Student: The target is a sulfotransferase family protein from Actinomycetota, possibly one domain of it: MSGFLEPGEVLLHIGPPKTGTTALQHSMAQARPRMKAQGVLYPGKKFSHWTPSCSALGIATTAHPADPPVPPEVWDTFAARVSRRRDRAVVSSEQFADADPVLAAKVIDDLGGPEKVRLLLTLRPLALILPSSWQQSLKSGAPKPLPGPLRHAKSRVVKPYDEWLQETLRGKNATFWGRFDYSGLLGRWAQIIGPERIAVIVVDSGDPLRILRDAERVIGLEPDTLDRVTTKTNRSLSYEEAALVRKWLVELERGAPMAAQRYHQWIRRGALWGLVDGRQPGPDEHAIRTPDWAMADVDARTSAMIEAIGASGAAVYGDLDDLIVPAAPDSGSGEVSEVPVDVAIQMLMGLATMAAKDAKG

The starting minibinder is: MVFKGVENDDRYSEEFRRKIKRLDRELDRAVERNGLSDSEREELEQYLLGVYILALDEAEANDGDAEEYIIERLEDAVDEIIRILRR

Here is the predicted structure of the unmutated complex.
Amino acid sequence: MSGFLEPGEVLLHIGPPKTGTTALQHSMAQARPRMKAQGVLYPGKKFSHWTPSCSALGIATTAHPADPPVPPEVWDTFAARVSRRRDRAVVSSEQFADADPVLAAKVIDDLGGPEKVRLLLTLRPLALILPSSWQQSLKSGAPKPLPGPLRHAKSRVVKPYDEWLQETLRGKNATFWGRFDYSGLLGRWAQIIGPERIAVIVVDSGDPLRILRDAERVIGLEPDTLDRVTTKTNRSLSYEEAALVRKWLVELERGAPMAAQRYHQWIRRGALWGLVDGRQPGPDEHAIRTPDWAMADVDARTSAMIEAIGASGAAVYGDLDDLIVPAAPDSGSGEVSEVPVDVAIQMLMGLATMAAKDAKG
Amino acid sequence: MVFKGVENDDRYSEEFRRKIKRLDRELDRAVERNGLSDSEREELEQYLLGVYILALDEAEANDGDAEEYIIERLEDAVDEIIRILRR
């Protein structure tokens, strides 16, 4: 079976995040024996190579940026094991999307050099990534800093969605664009290994198996080697739910400091997960999507990325035009002054439940 | 205390909670064998809370299963702690 990946080579899947990386990783982890039988190593026992990648990039595995990075020996040992193999190997972690060019070059050298490494990017539409990124930032907020290893410089509640989106589209949010300016991401790695050694999979939201079939072709696995692994995920918040959550977090930040563990247990695990589990948005609630006012900019950026990737010489699996999605006319926008009462009730019940459990412990 | 909060959360599966209880016991044994102070124990617990929080953030970011992210990250963290304590 011929594929993009050749015997003795390493496929480095760098993500980025939010592009089906986890689904592919779980499928490969489950398929380790079947992959090995076809001469492909998916190293280790974990579904992703998270900890080795943190080591490679000199970063910590905690939420606190001041914690020491994972020791370099973790990556060095992992990479040495992979690079000594004569079989094909796959290494996958979305953390690699954050590598600067110096670290990217080192990672490739450690895996056997540019002539032994090929790259895989998985892509999803920018119009889907933007609202997901804002919502994640809302949920990750924490009160003002308190003693302990979660010693961040400050606690932030994310800005209102429209404001955050305007700033991001103006080019602010360097971390976001480092990951999701796909042509820039591809270009940085192509400087090291050449674009003909890069594969791109365009993820199809309407066909969850496509990424697996395309990954089989990239790796050189027989069809249907990778099975879909069903995972449990929480639903997205409605725009109205998110507005209430955000306003509440602003008020919490003005109040007395809350220990990080208590915030996590009572607010995040209590109120927010209680909300998600305890109700579904009603017909008068809106999705959090890329609004009409932003779509011209998003489409222009997406079209530019499509053109650049198409001209790059990279191997494209799927249809780059699938990165363009229709406008979502029912997207929430602007100030919210009213929400369904049960939004507040479910949040209060979730909080009360976790506070009661905390008192017992 | 991260482990106790997670062990008692019935929104997690029984299998997951059993795995977390196992890690809790492994850490307790390592702490006891190495005579760690209450301050040192608390520092380890705060570190593991950071690992747990990041795992949840990443599961959300990637539409992933929280149980899979948490157990993978905490197993790695506990294994590293045990290895450092043995040196």
């Amino acid at each position: 079976m011929s594929g993009f990946l050749e015997p003795g080579e390493v496929l480095l899947h760098i993500g980025p995040p939010k592009t089906g990386t986890t689904a592919l990783q779980h499928s490969m982890a489950q398929a380790r024996p079947r992959m090995k039988a076809q001469g492909v190593l998916y190293p280790g026992k974990k579904f992703s190579h998270w900890t080795p990648s943190c080591s490679a990039l000199g970063i910590a595995t905690t939420a606190h940026p001041a914690d020491p990075p994972v020791p370099p020996e973790v990556w060095d040992t992992f990479a040495a094991r992979v690079s000594r193999r004569r079989d094909r190997a796959v290494v996958s972690s979305e953390q690699f999307a954050d590598a600067d060019p110096v670290l990217a070059a080192k990672v490739i050298d450690d895996l056997g050099g540019p002539e032994k490494v090929r790259l895989l990017l998985t892509l999803r539409p920018l119009a889907l990534i933007l609202p997901s990124s804002w919502q994640q930032s809302l949920k990750s907020g924490a009160p003002k800093p308190l003693p302990g290893p979660l010693r961040h410089a400050k606690s932030r509640v994310v800005k209102p969605y429209d404001e955050w989106l305007q700033e991001t589209l103006r080019g602010k949010n360097a971390t976001f664009w480092g990951r999701f300016d796909y042509s820039g991401l591809l270009g940085r790695w192509a400087q090291i290994i050449g674009p003909e050694r890069i594969a791109v999979i365009v993820v199809d939201s309407g066909d969850p198996l496509r990424i697996l079939r395309d990954a089989e072709r990239v790796i050189g696995l027989e069809p249907d080697t990778l099975d879909r692994v069903t995972t449990k995920t929480n639903r997205s918040l409605s725009y109205e739910e998110a507005a209430l959550v955000r306003k509440w977090l602003v008020e919490l930040e003005r109040g007395a400091p809350m220990a990080a563990q208590r915030y996590h247990q009572w607010i995040r695990r209590g109120a927010l997960w209680g909300l998600v589990d305890g109700r579904q948005p009603g017909p008068d609630e809106h999705a959090i999507r890329t609004p009409d006012w932003a779509m011209a900019d998003v489409d222009a950026r997406t079209s530019a990325m499509i053109e650049a990737i198409g001209a790059s010489g990279a191997a494209v699996y799927g249809d780059l035009d699938d990165l363009i999605v229709p406008a979502a006319p029912d997207s929430g926008s602007g100030e919210v002054s009213e929400v369904p009462v049960d939004v507040a009730i479910q949040m209060l019940m979730g909080l009360a439940t976790m506070a009661a459990k905390d008192a017992k412990g | 205390m991260v482990f106790k909060g997670v062990e008692n959360d019935d929104r997690y599966s029984e299998e997951f909670r059993r795995k977390i209880k196992r890690l809790d016991r492994e850490l307790d044994r390592a702490v006891e064998r190495n005579g760690l102070s209450d301050s040192e124990r608390e520092e380890l617990e705060q570190y593991l809370l950071g690992v747990y929080i990041l795992a949840l953030d990443e599961a959300e970011a990637n539409d992933g299963d929280a149980e899979e992210y948490i157990i993978e990250r905490l197993e790695d963290a506990v294994d590293e702690i045990i290895r450092i304590l043995r040196r």

Tutor: All structures and outcomes here are computed, so calling a design better or worse reflects a prediction and no measurement of affinity.

Student: The first trial is D63->E. The binder's D63 sits in a loop and only grazes the target's R124, T231 and T233. What does a longer acid do?

Tutor: Predicted binding is essentially unchanged, and the starting design stays the running best. E63 still just brushes the target's R124 and T233. The extra reach yields no salt bridge, which suggests this position is peripheral.

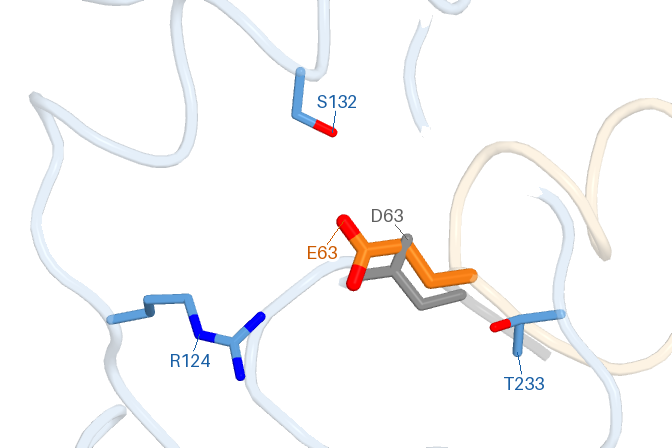
D63->E near the target's R124, S132 and T233, with the old side chain gray, the new one orange and target residues blue. Dashes in these pictures mark polar contacts in a single prediction; the text goes by what most predictions agree on, which may be fewer bonds.

Student: Next come D9->S and E72->D together. The binder's loop residue D9 forms a salt bridge with the target's R269. E72, in helix 4, lies against the target's K46 and F47 and hydrogen bonds to the F47 backbone.

Tutor: Predicted binding is much weaker, so neither swap is kept. The binder has no reliable placement, leaving no new contacts to read. Serine gives up a charge, and aspartate may be too short to reach the target's backbone, but this trial cannot divide the blame.

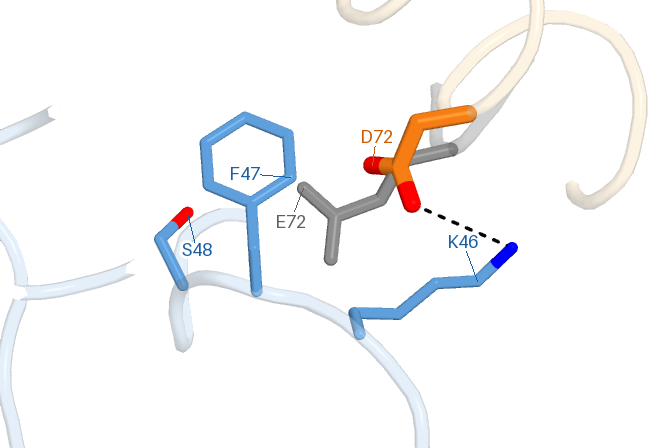
E72->D beside the target's K46, F47 and S48.

Student: What about G50->T with L54->E, both in helix 3? G50 lightly touches the target's T62 and A63, while L54 rests on its T61 and T62.

Tutor: The pair is predicted to be neutral and is not carried forward. Both new side chains lie against the target's T62, and E54 hydrogen bonds to its H64. Meanwhile the binder's Y47 loses its packing on that threonine, and its E68 loses packing on the target's H26. Gains and losses may cancel, though this target loop seems to tolerate a polar neighbor.

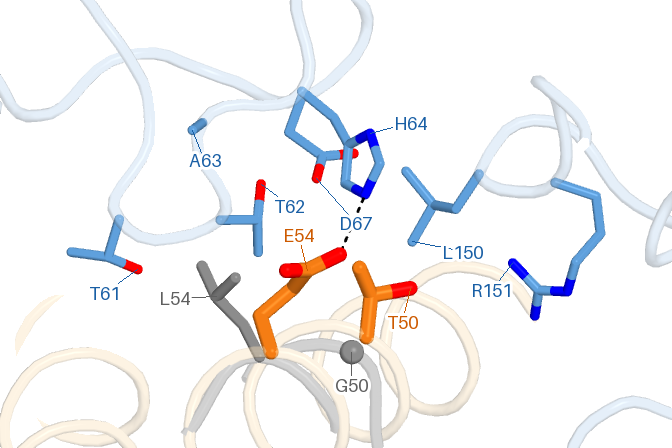
L54->E and G50->T among the target's T61, T62, A63, H64, D67, L150 and R151.

Student: Suppose E72->I is the only swap, replacing the glutamate that lies along the target's K46 and F47.

Tutor: That is expected to reduce affinity sharply, and it is dropped. No dependable binding arrangement emerges. Isoleucine might seem a good partner for phenylalanine, but its short, branched side chain cannot hydrogen bond. The site probably needs reach and a polar tip as well as a surface for packing.

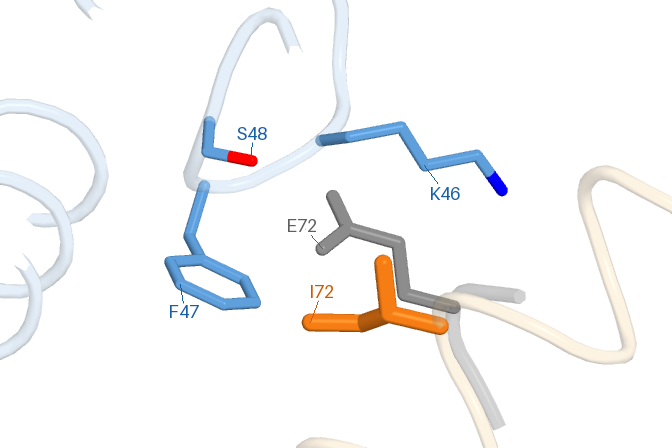
E72->I next to the target's K46, F47 and S48.

Student: Now L54->Y and R73->F. L54 contacts the target's T61 and T62, and R73, in helix 4, leans on its W50. How do aromatic rings fare?

Tutor: The design is inferior by the score, so the running best stands. Its position on the target is uncertain. Either rigid ring might fit poorly where a more adaptable side chain sits, but there are no trustworthy contacts to show which.

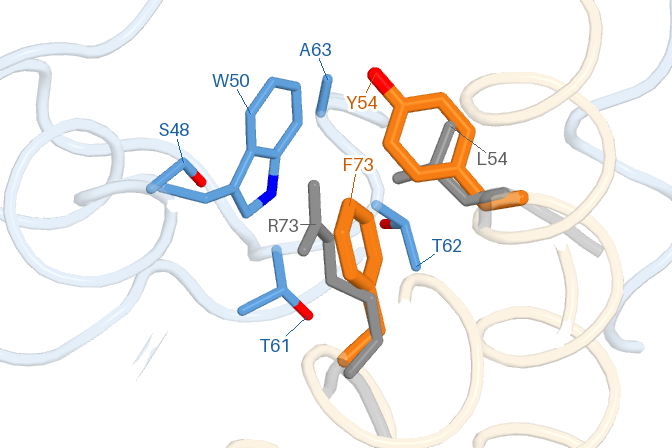
L54->Y and R73->F with the target's S48, W50, T61, T62 and A63.

Student: Then there are E58->S and D76->N. E58, in helix 3, packs against the target's W50. D76, in helix 4, makes a salt bridge to its K46 and a hydrogen bond to its T51.

Tutor: Predicted binding is reduced, and both are set aside. S58 makes no lasting contact. N76 keeps the bond to the target's T51 and packs there, but an uncharged amide cannot keep the salt bridge. The binder's E72 also loses its bond to the target's F47 backbone. Lost tryptophan packing and lost charge pairing could both contribute.

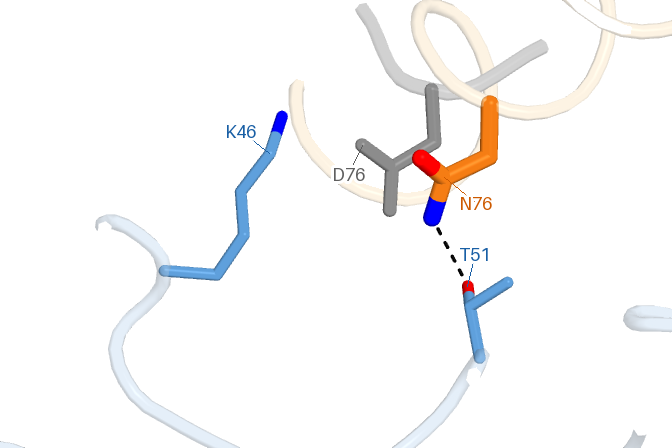
D76->N near the target's K46 and T51.

Student: And D9->S by itself, at the aspartate paired with the target's R269?

Tutor: It is predicted to be deleterious and is not kept. S9 hardly reaches that arginine. The binder's R11 gains a salt bridge to the target's D277, but apparently this does not compensate, so the acid at position 9 seems valuable. The drop is smaller than when E72->D accompanies it, suggesting that shortening E72 carries its own cost.

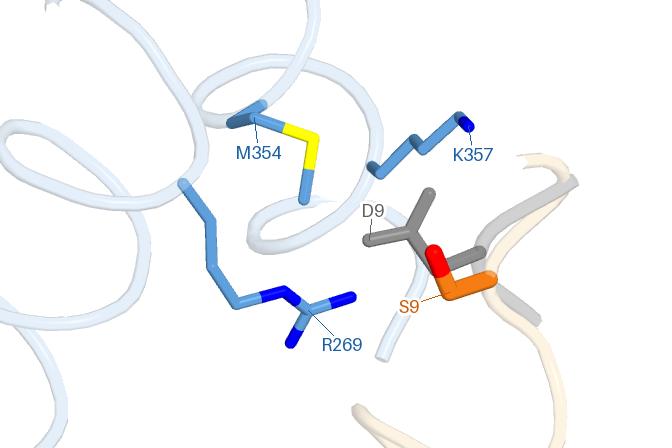
D9->S with the target's R269, M354 and K357.

Student: How about G5->M? This glycine in helix 1 makes only glancing contact with the target's Q265.

Tutor: Predicted binding is stronger, and this becomes the running best. M5 now packs against that glutamine. A flexible, nonpolar side chain probably covers surface that glycine leaves open, and methionine also tends to suit a helix better. As a lone swap, it earns the credit.

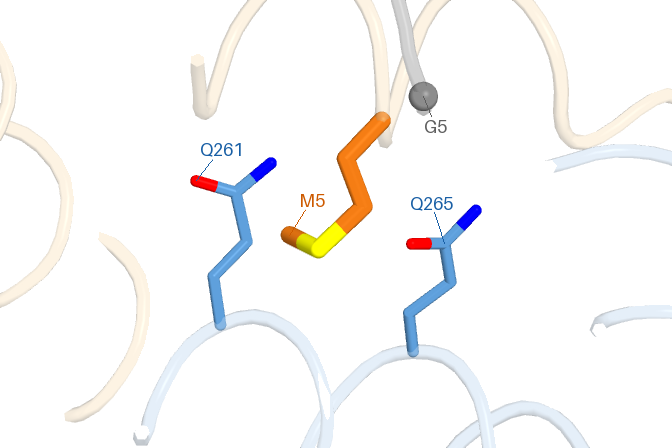
G5->M beside the target's Q261 and Q265.

Student: With M5 in place, the next trial combines D9->I and D65->Y. D9 has its salt bridge to the target's R269, and the loop residue D65 rests against its T231.

Tutor: This design is far inferior by the score, and the running best keeps both aspartates. The binder shifts. I9 packs on the target's R269 and W273, while Y65 scarcely meets its T231. The binder's R11 loses its hydrogen bond to the target's R269 backbone and engages its N234 and D277. As with serine, losing the charge pair at position 9 is a plausible cost, but the tyrosine may share the blame.

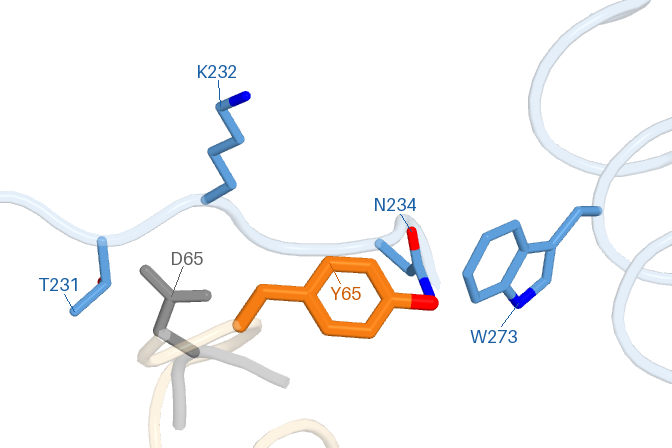
D65->Y near the target's T231, K232, N234 and W273.

Student: Next are L49->F and N62->R in helix 3. L49 touches the target's A260 and Q261. N62 hydrogen bonds to its E94 and to the backbone of its K18.

Tutor: Together they are expected to reduce affinity, so neither stays. F49 spreads onto the target's L150 and H264 as well. R62 lies against the target's W50 and E94, but loses both hydrogen bonds and brings positive charge close to its R179. Those costs may outweigh the added packing, although the phenylalanine's own effect is unknown.

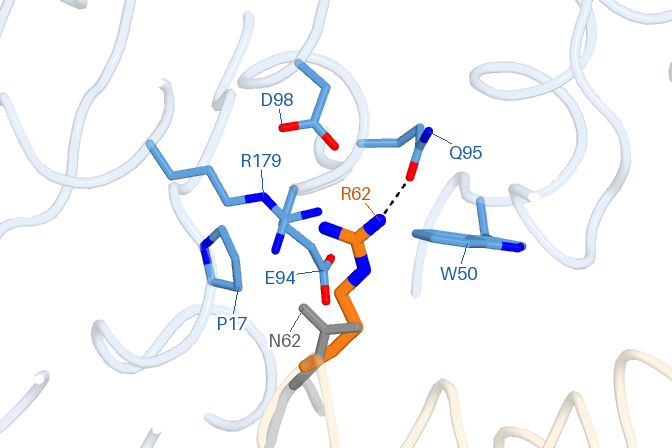
N62->R, with the old binder laid onto the new pose, among the target's P17, W50, E94, Q95, D98 and R179.

Student: What happens with Y52->R? In the running best, this helix 3 tyrosine only skims the target's R269.

Tutor: Predicted binding is greatly reduced, and the tyrosine stays. The binder finds no convincing placement. The light contact does not explain so large a drop. Arginine may be repelled by the target's R268 and R269, or the ring may support the binder's own fold.

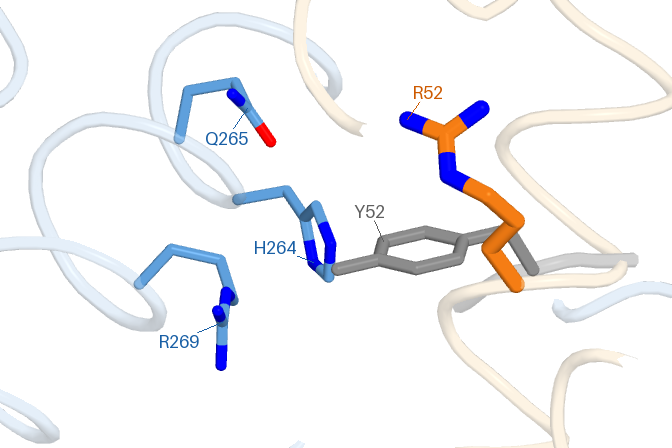
Y52->R near the target's H264, Q265 and R269.

Student: Consider R11->F with E72->R. The loop residue R11 packs on the target's W273 and hydrogen bonds to its R269 backbone, despite the nearby like charge. E72 has its packing on the target's K46 and F47 and its bond to the F47 backbone.

Tutor: Predicted binding is weaker, so the running best is retained. The binder moves, and F11 packs on the target's R269 and W273 without the hydrogen bond. R72 still contacts the target's F47 and bonds to its S48, but leaves its K46. The binder's N62 also loses its bond to the target's K18 backbone. A long, polar side chain at 72 may preserve some fit, yet the lost backbone bonds probably hurt. Neither swap can be judged separately.

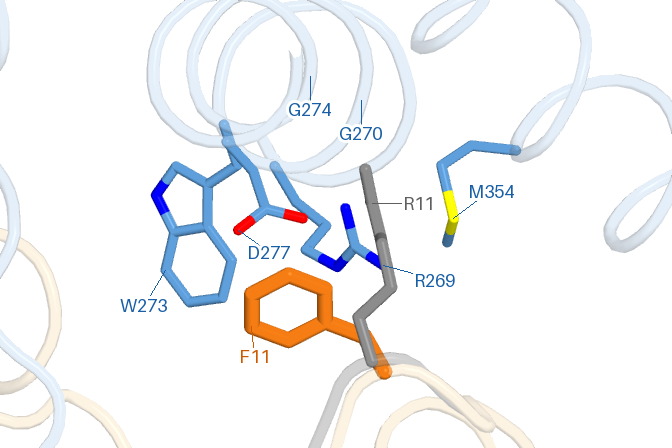
R11->F with the target's R269, G270, W273, G274, D277 and M354.

Student: Now N8->S and L54->N. N8, in helix 1, brushes the target's K357 and G361, and L54 sits against its T61 and T62.

Tutor: The pair is expected to enhance affinity greatly and becomes the running best. S8 only grazes the target's K357. N54 keeps packing on its T62 and adds a hydrogen bond to that residue's backbone. Elsewhere, the binder's M5 and Y52 engage the target's H264 as the binder's I53 leaves it. A compact amide may suit the exposed backbone better than leucine, tyrosine or the longer, charged glutamate. That makes N54 the likelier contributor, but no trial isolates it.

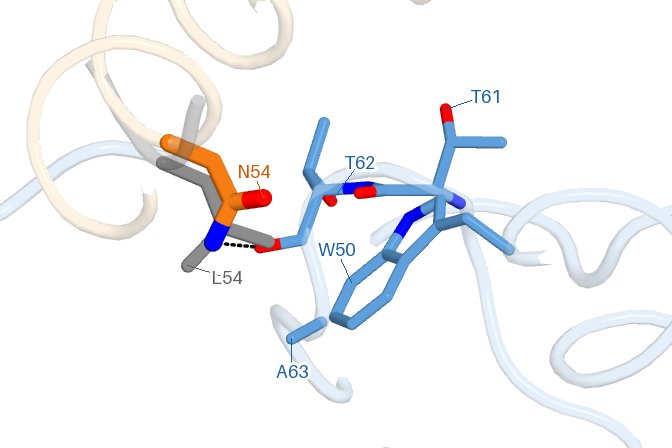
L54->N beside the target's W50, T61, T62 and A63.

Student: Which design is best overall?

Tutor: That last one, carrying G5->M, N8->S and L54->N. It is far superior to the start by the score, and its interface is confidently predicted: MVFKMVESDDRYSEEFRRKIKRLDRELDRAVERNGLSDSEREELEQYLLGVYINALDEAEANDGDAEEYIIERLEDAVDEIIRILRR

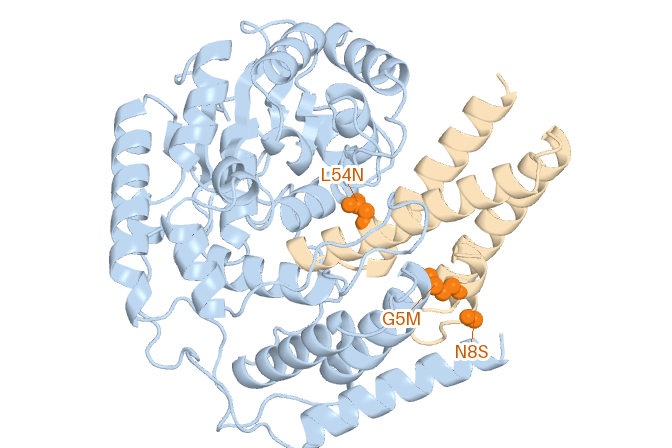
The final complex, with the target pale blue, the binder pale orange and side chains that differ from the start as orange spheres.

Student: So what does this target want from a binder?

Tutor: The predictions favor acids facing its basic residues: the binder's D9 at R269 and, with less direct evidence, D76 at K46. The binder's D10 and D57 also pair with the target's K357 and R268, though neither is tested. Glutamate is favored at 72, where it both packs on the target's F47 and bonds to its backbone.

Methionine at binder position 5 suits the target's Q261, H264 and Q265, with the binder's Y52 alongside. Paired swaps tentatively support asparagines at 54 and 62 and arginine at 11, all bonding to target backbone, and long side chains at 58 and 73 against the target's W50.

The predictions argue against removing the charge at 9, placing a short or nonpolar residue at 72, and putting arginine at 52. They also caution against trading hydrogen bonds and salt bridges for bulk, since added packing appears most useful where it displaces no polar contact.